# An antibody Fv against a Sphingomonas DUF6894 family protein

The target is a DUF6894 family protein from Sphingomonas: MPRYFFHSADGERSYDEEGVELADDEAARNAAVGYAGEVLRYGGSELWDHGQWRVEVTDQEHQLLFTVITLAVDAPARPRRSST

The starting Fv, with each chain numbered sequentially: VH: QVQLVQSGAEVQKPGASVKVSCKASGYTSTIYAINWVRQATGQGLEWMGWMLMQFPHTGYAQKFQGRVTLTRNTSISTAYMELTSLRSEDTAVYYCATVDRSNRSGNLRFDYWGQGTLVTVSS VL: DIQLTQSPSSLSASVGDSVTITCRASQGIGNYLAWYQQRPGKVPEVLIYAASNLQSGVPSRFSGSGSGTDFTLTISSLQPEDVATYYCQKSDSAPFTFGQGTRLEIK

The predicted pose of the binder on its target:
Amino acid sequence: MPRYFFHSADGERSYDEEGVELADDEAARNAAVGYAGEVLRYGGSELWDHGQWRVEVTDQEHQLLFTVITLAVDAPARPRRSST
Amino acid sequence: QVQLVQSGAEVQKPGASVKVSCKASGYTSTIYAINWVRQATGQGLEWMGWMLMQFPHTGYAQKFQGRVTLTRNTSISTAYMELTSLRSEDTAVYYCATVDRSNRSGNLRFDYWGQGTLVTVSS
Amino acid sequence: DIQLTQSPSSLSASVGDSVTITCRASQGIGNYLAWYQQRPGKVPEVLIYAASNLQSGVPSRFSGSGSGTDFTLTISSLQPEDVATYYCQKSDSAPFTFGQGTRLEIK
């Protein structure tokens, strides 16, 4: 089974050195969405701290295959102060 | 059925580090998180951080940021909590805990708990 | 971080009594509050989730109510096995903060 690596980025990068064996690219796409979903569930306010968070999926040759991007954007009428 | 089994009791000196393990079993191949909670003798529960088992993502309580590191070994379904620069105040029972994966609501209560690991910090 | 404050810190009651424990959050958390029971020498167990929903296997004498910042746990017919410390927990997302606990004793 192919091995896929699920890297994340916001204010810091988190590299997936272990990876996971999945049946194909479609399984990897679904896993990336699942990863993003769990981070949003558990990480509540993290998205607002950096404005975006993403998962970058690579193969064994470090080729970028997919990216799942999540964004949080304030409307101009209600801007949020940056955390320090 | 999900089970969390933790490593045995530890005795450490001030300034040292401790690494507690938590082996998960009974999960299907779904994505799940392991939380760490501690309890000093006669005291309340204190959440320390969370980590995804299948992906390299962690979050830490502010109090423990910089002293706690959560890692995992996915091939043996084991999560690790390492606490550095130990003080006597770190003497506590350390639990791992997790949410039931069938729970899809935004109510992330900890359905399963490890048996706890007593860490004693004394000179 | 959101703080959870439980009242009272301890209480003592007789079998058959009705007791109430409160949990106050420093900011609104909707209905994302869980209650746990920790019997002496045991690990914590979920009693109530989403402020008012009874966890499977928990006796119906336990009930929860509240939303926003003010929550209550009620035990309507206290039994000897209810001797425990009770914790509320913010359960929406990290941080998963616990209240300081309420120790319940039977006279």

Every structure and every effect on binding described here is a computational prediction, not a measurement.

## The surroundings of target Y35 and Y42

The first variant combines heavy-chain T30I, H57T and L108I with light-chain S93N, and predicted affinity increases. In CDR-H2, heavy-chain T57 gives up the histidine's contact with target W53 and hydrogen bond to E46, but still packs against Y35 and V39 and now hydrogen-bonds to Y35. Heavy-chain I30 brushes target V20, L22 and A31, while heavy-chain I108 covers target R41 and Y42 as leucine does. Target Y42 gains firmer contact with light-chain N93 and a hydrogen bond from heavy-chain N35. No single mutation can take the credit, and all four enter the running best.

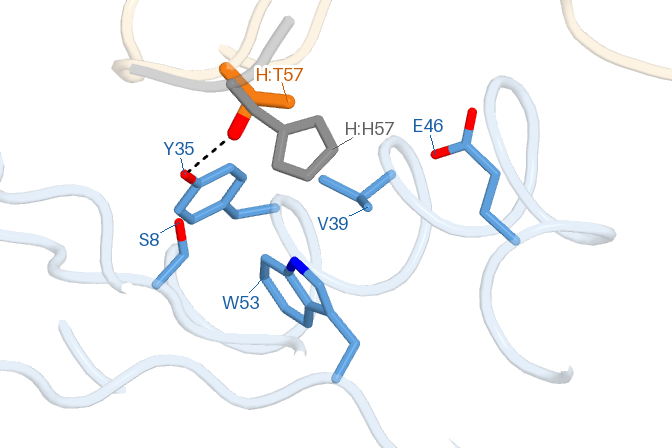
Heavy-chain H57T, with the old side chain in gray, the new one in orange, and target S8, Y35, V39, E46 and W53 in blue. The close-ups each come from a single predicted structure, whose polar contacts are dashed; the discussion ignores those that don't recur across predictions.

Heavy-chain S105G with light-chain A94S is predicted to be harmless but brings no gain, so neither is kept. Light-chain residue 94 retains its backbone-to-backbone hydrogen bond with target Y42, which either residue can supply. Heavy-chain G105 and N103 gain backbone hydrogen bonds to target R41, showing that extra bonds need not improve a prediction.

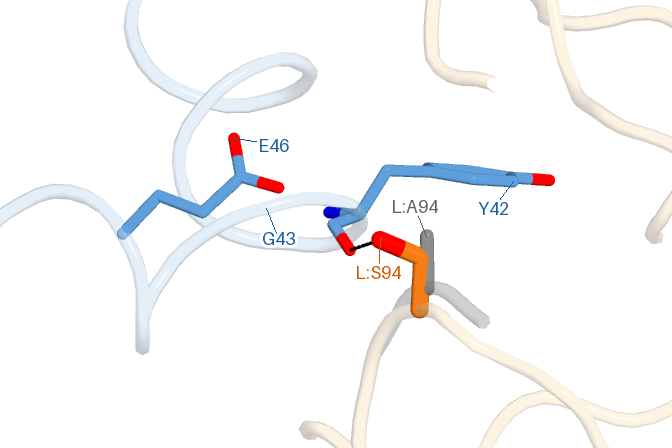
Light-chain A94S beside target Y42, G43 and E46.

Light-chain F96L, made alone, is expected to help and joins the running best. Both side chains rest against target Y42, so the contacts do not explain the gain. The smaller, more flexible leucine may fit the tyrosine ring more comfortably.

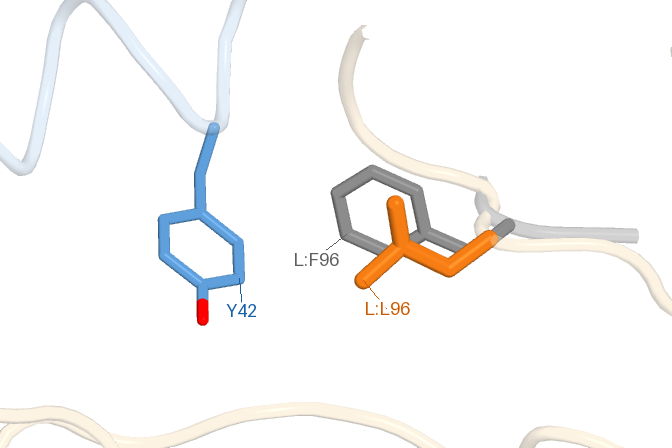
Light-chain F96L next to target Y42.

## The heavy-chain loops along target F6, Y35 and R41

With heavy-chain N35R, F55L and G106A plus light-chain A94I, predicted affinity decreases sharply, and the variant is dropped. No reliable bound arrangement emerges, so new contacts cannot be read. In the running best, heavy-chain N35 and light-chain A94 hydrogen-bond to target Y42, and heavy-chain F55 lies against target F6 and Y35. A long, charged arginine might crowd the tyrosine at target position 42, but the cause is not isolated.

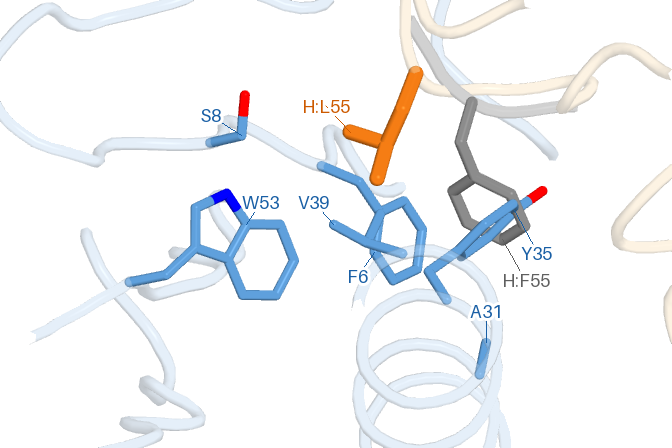
Heavy-chain F55L with target F6, S8, A31, Y35, V39 and W53.

Heavy-chain F55Y and P56T together are expected to hurt badly and are not kept. The tyrosine still meets target F6 and Y35, while the threonine only grazes target D16 and E18 in place of proline's packing on D16. A hydroxyl in a nonpolar site could be costly, as could losing the proline's restraint on the loop.

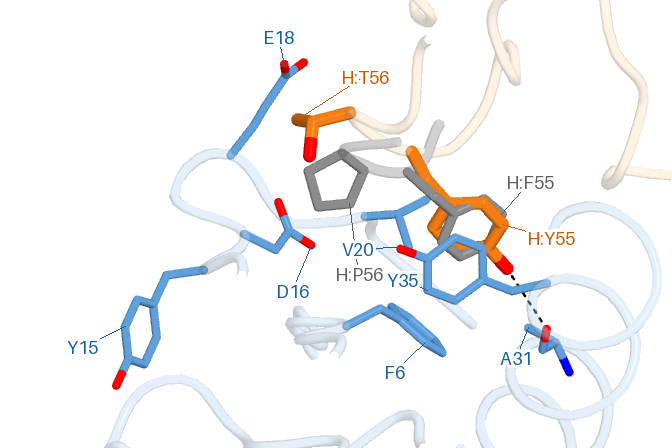
Heavy-chain F55Y and P56T near target F6, D16, E18 and Y35.

Heavy-chain G106P leaves predicted affinity about the same, and the running best stands. Glycine and proline both make only glancing contact with target R41, suggesting that this CDR-H3 position contributes little directly.

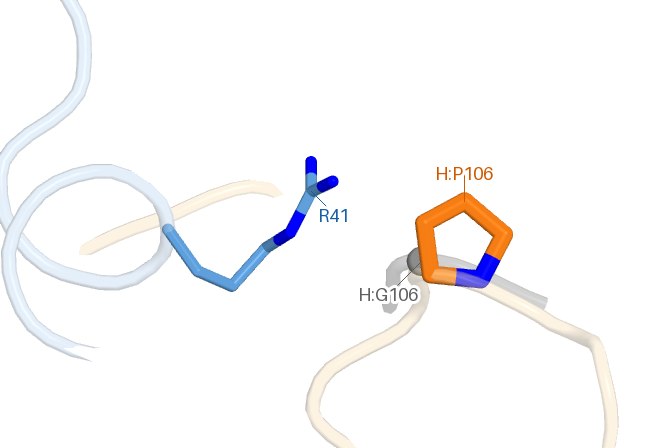
Heavy-chain G106P beside target R41.

A variant with heavy-chain I31K, W50Q and N103W and light-chain N93K is far inferior by the score and is discarded. It cannot be placed on the target with confidence. In the running best, heavy-chain I31 sits against target G34 and E38, heavy-chain W50 and light-chain N93 both contact target Y42, and heavy-chain N103 has no stable partner. Making two hydrophobic contact residues polar is a plausible cause, though the four mutations cannot be separated.

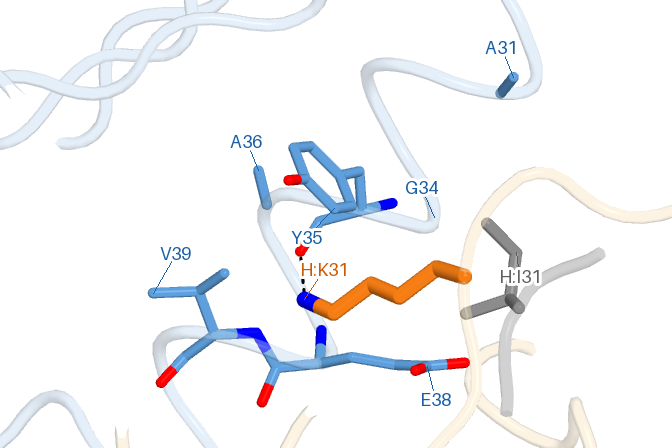
Heavy-chain I31K near target A31, G34, Y35 and E38.

The heavy-chain pair T57I and N103D is predicted to be very harmful and is left out. Isoleucine still touches target Y35 but has no hydroxyl to bond with it, and the contact with target V39 disappears. Heavy-chain P56 also comes away from target D16. Heavy-chain residue 103 has no lasting contact in either form, so suspicion falls on T57I, although the added charge could matter.

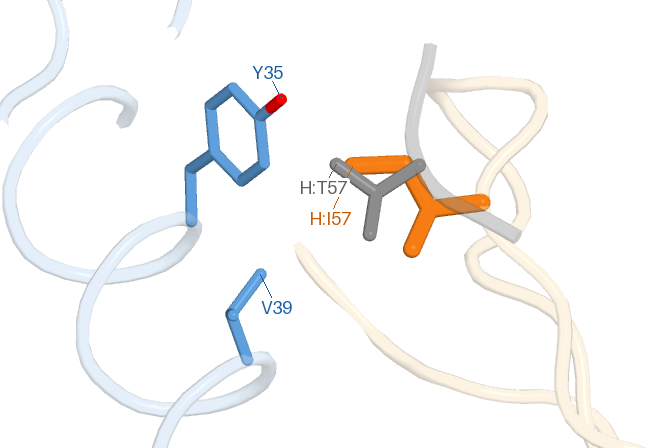
Heavy-chain T57I with target Y35 and V39.

When heavy-chain I31E, F55L, P56L and T57V are combined, predicted affinity decreases steeply, and none is retained. The glutamate contacts target G34 and Y35 instead of G34 and E38, perhaps avoiding the like charge. Heavy-chain L55 still reaches target F6 and Y35, but heavy-chain L56 loses target D16. The valine forfeits the hydrogen bond to target Y35 and merely skims S8 and V39. Several small losses may be adding up.

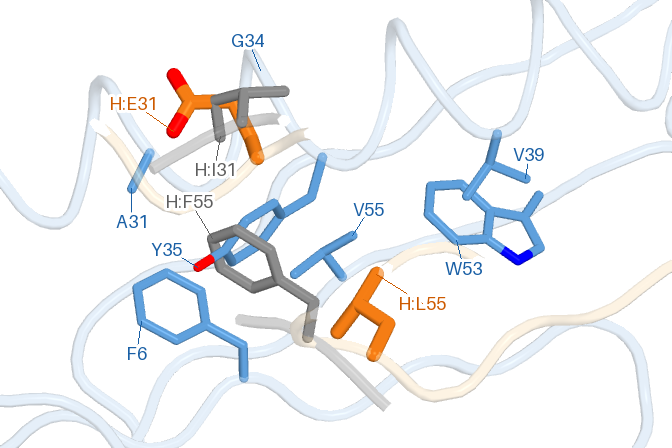
Heavy-chain I31E and F55L among target F6, A31, G34 and Y35.

Heavy-chain Q54K, F55Y, N107S and I108L are expected to hurt greatly as a set, so the running best is unchanged. Heavy-chain positions 54, 55 and 108 keep their partners, and 107 loses only a faint touch on target R41. Elsewhere, heavy-chain I31 leaves target G34 and E38, and heavy-chain Y32 takes up the latter contact. The cost may lie in this CDR-H1 shift or in the recurring F55Y mutation.

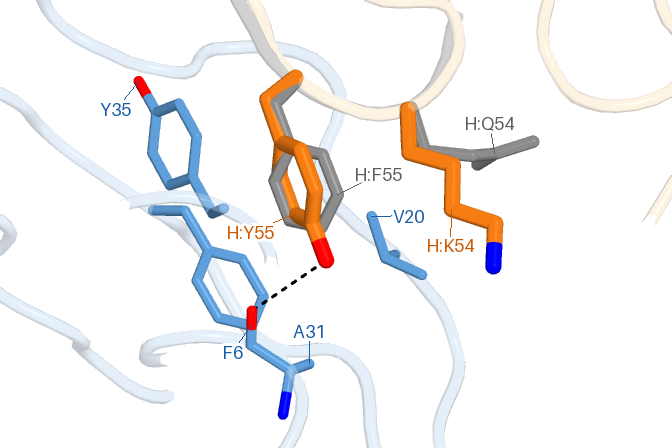
Heavy-chain F55Y and Q54K with target F6, V20, A31 and Y35.

Combining heavy-chain L52F, F55M and T57V with light-chain N93S gives a variant that is far inferior by the score and is set aside. The new phenylalanine adds target V39 to its contacts, the methionine adds target S8 and V55, and heavy-chain R72 gains a salt bridge to target D16. However, the valine loses target Y35, and the serine only brushes target R41 and Y42 where asparagine packs against Y42 and G44. The added contacts apparently do not compensate for what is disturbed.

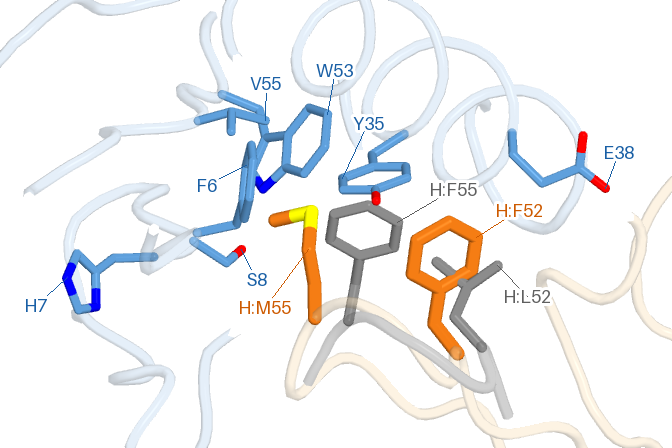
Heavy-chain F55M and L52F near target F6, S8, Y35, E38 and V55.

Heavy-chain P56Q with light-chain L96F is predicted to be harmful and is not adopted. Glutamine does not replace proline's contact with target D16, while the phenylalanine still meets target Y42. Heavy-chain N35 loses its hydrogen bond to target Y42, and heavy-chain T57 loses target V39. Because light-chain L96F undoes an earlier gain, the proline's share of the loss is uncertain.

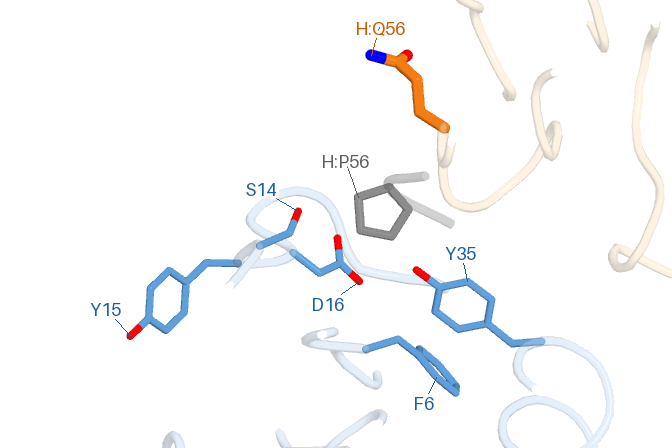
Heavy-chain P56Q beside target F6, S14, Y15, D16 and Y35.

## CDR-H2, CDR-H3 and their neighbours

Heavy-chain F55Y now appears alone, and predicted affinity decreases sharply, so phenylalanine stays. The tyrosine keeps target Y35 but loses F6, and heavy-chain T74 in the framework loses a hydrogen bond to target E18. One added hydroxyl is thus enough for a large predicted loss, probably because the site lacks room or a polar partner for it. This could also account for both earlier variants containing the mutation.

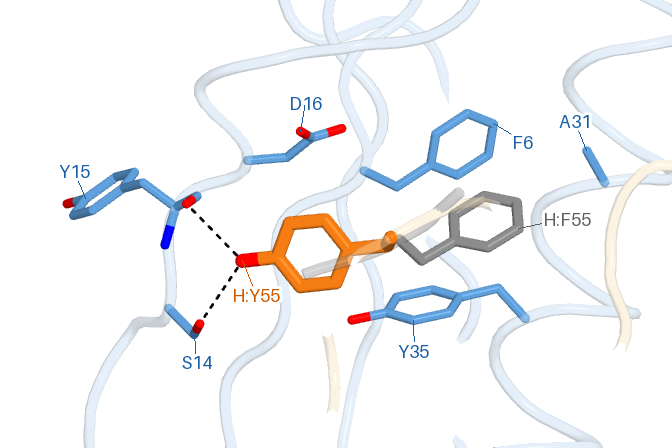
Heavy-chain F55Y with target F6, D16, A31 and Y35.

Heavy-chain G106I is predicted to be harmless, with no advantage, and is not carried forward. Like glycine and proline, isoleucine only grazes target R41. Tolerance of such different residues fits a position at the rim of the interface.

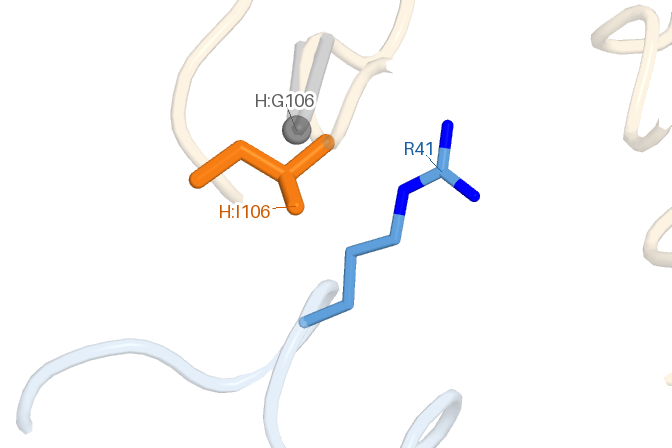
Heavy-chain G106I beside target R41.

The single mutation heavy-chain F55I is expected to hurt severely and is rejected. Isoleucine keeps target F6 and Y35 and adds V55, yet heavy-chain T57 loses its hydrogen bond to target Y35. Heavy-chain Y32 also replaces its neighbour I31 against target G34 and E38. Hydrophobicity alone seems insufficient here, and the flat phenyl ring may set how the surrounding loops sit.

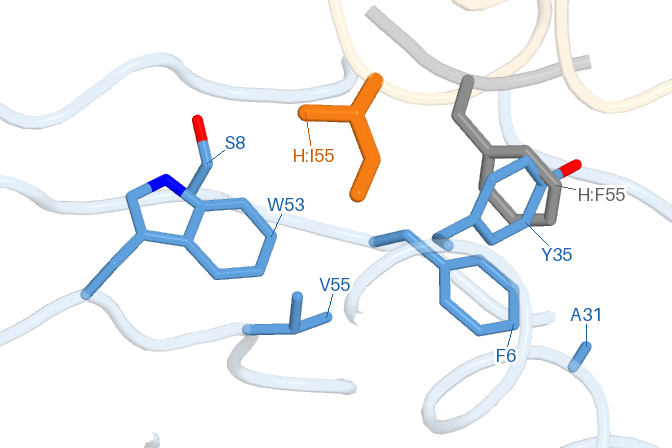
Heavy-chain F55I among target F6, S8, A31, Y35, W53 and V55.

Heavy-chain N35K and L52I are predicted to be very harmful together, and neither is kept. The lysine still hydrogen-bonds to target Y42 and also packs against it, and the isoleucine retains target Y35 and E38. Farther away, heavy-chain I31 trades target E38 for A31, and heavy-chain T74 loses a hydrogen bond to target E18. The local contacts do not explain so large a loss, though burying a charge or changing side-chain branching might.

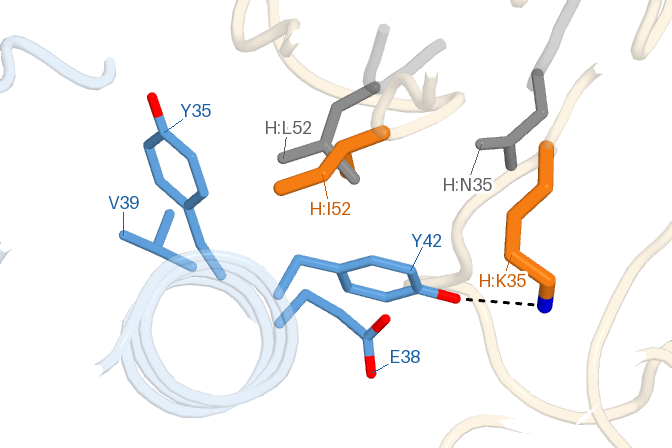
Heavy-chain L52I and N35K with target Y35, E38, V39 and Y42.

Heavy-chain Q54N with G106P is superior by the score and becomes the running best. The two positions still make only light contact, with target V20 and R41 respectively. The new packing lies elsewhere: heavy-chain I30 on target L22, heavy-chain I31 on target A31, and heavy-chain P56 on target Y35. Since G106P alone is neutral, the gain points to Q54N, by itself or together with the proline. The shorter amide may let CDR-H1 and CDR-H2 settle closer to the target.

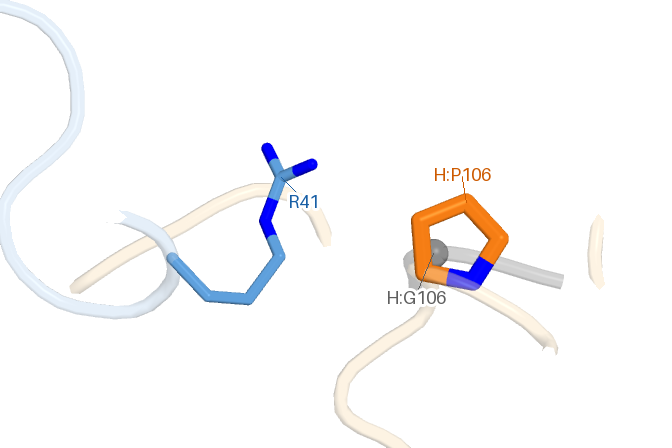
Heavy-chain G106P next to target R41.

## The whole interface

The overall best design carries heavy-chain T30I, Q54N, H57T, G106P and L108I with light-chain S93N and F96L. It is far superior to the start by the score, and its interface is predicted with confidence.

Its sequence is: VH: QVQLVQSGAEVQKPGASVKVSCKASGYTSIIYAINWVRQATGQGLEWMGWMLMNFPTTGYAQKFQGRVTLTRNTSISTAYMELTSLRSEDTAVYYCATVDRSNRSPNIRFDYWGQGTLVTVSS VL: DIQLTQSPSSLSASVGDSVTITCRASQGIGNYLAWYQQRPGKVPEVLIYAASNLQSGVPSRFSGSGSGTDFTLTISSLQPEDVATYYCQKSDNAPLTFGQGTRLEIK

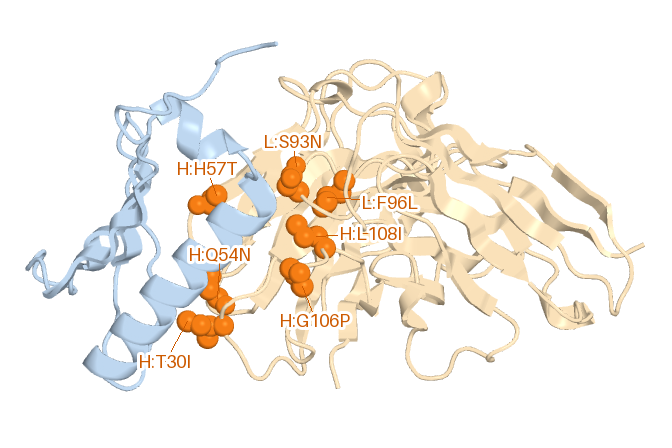
The whole final complex, with the target in pale blue, the binder in pale orange, and side chains that differ from the start as orange spheres.

The predictions favor a binder that fits closely around two target tyrosines. At target Y35, they favor heavy-chain L52, F55, P56 and T57, which provide nonpolar packing and a small hydrogen-bonding side chain. The clearest requirement is phenylalanine at heavy-chain 55, which also reaches target F6 and A31. At target Y42, they favor a hydrophobic surround of heavy-chain A33, W50 and I108 with light-chain L96, where leucine is preferred to phenylalanine. Light-chain N93 adds packing, and neutral hydrogen bonds come from heavy-chain N35 and the backbone of light-chain A94.

Around this core, the favored design lays heavy-chain I30 and I31 against target L22, A31, G34 and E38. Heavy-chain R101 pairs with target E38, and heavy-chain R72 and T74 engage target E18, although no variant tests these three binder residues. Heavy-chain position 106 accepts varied side chains.

The predictions argue most directly against tyrosine or isoleucine at heavy-chain 55. On the weaker evidence of combined mutations, they also disfavor charged residues at heavy-chain 31 and 35, replacing heavy-chain L52 or P56, and exchanging heavy-chain T57 for a purely nonpolar residue. Overall, they favor preserving the fit around target Y35 and Y42 over simply adding contacts.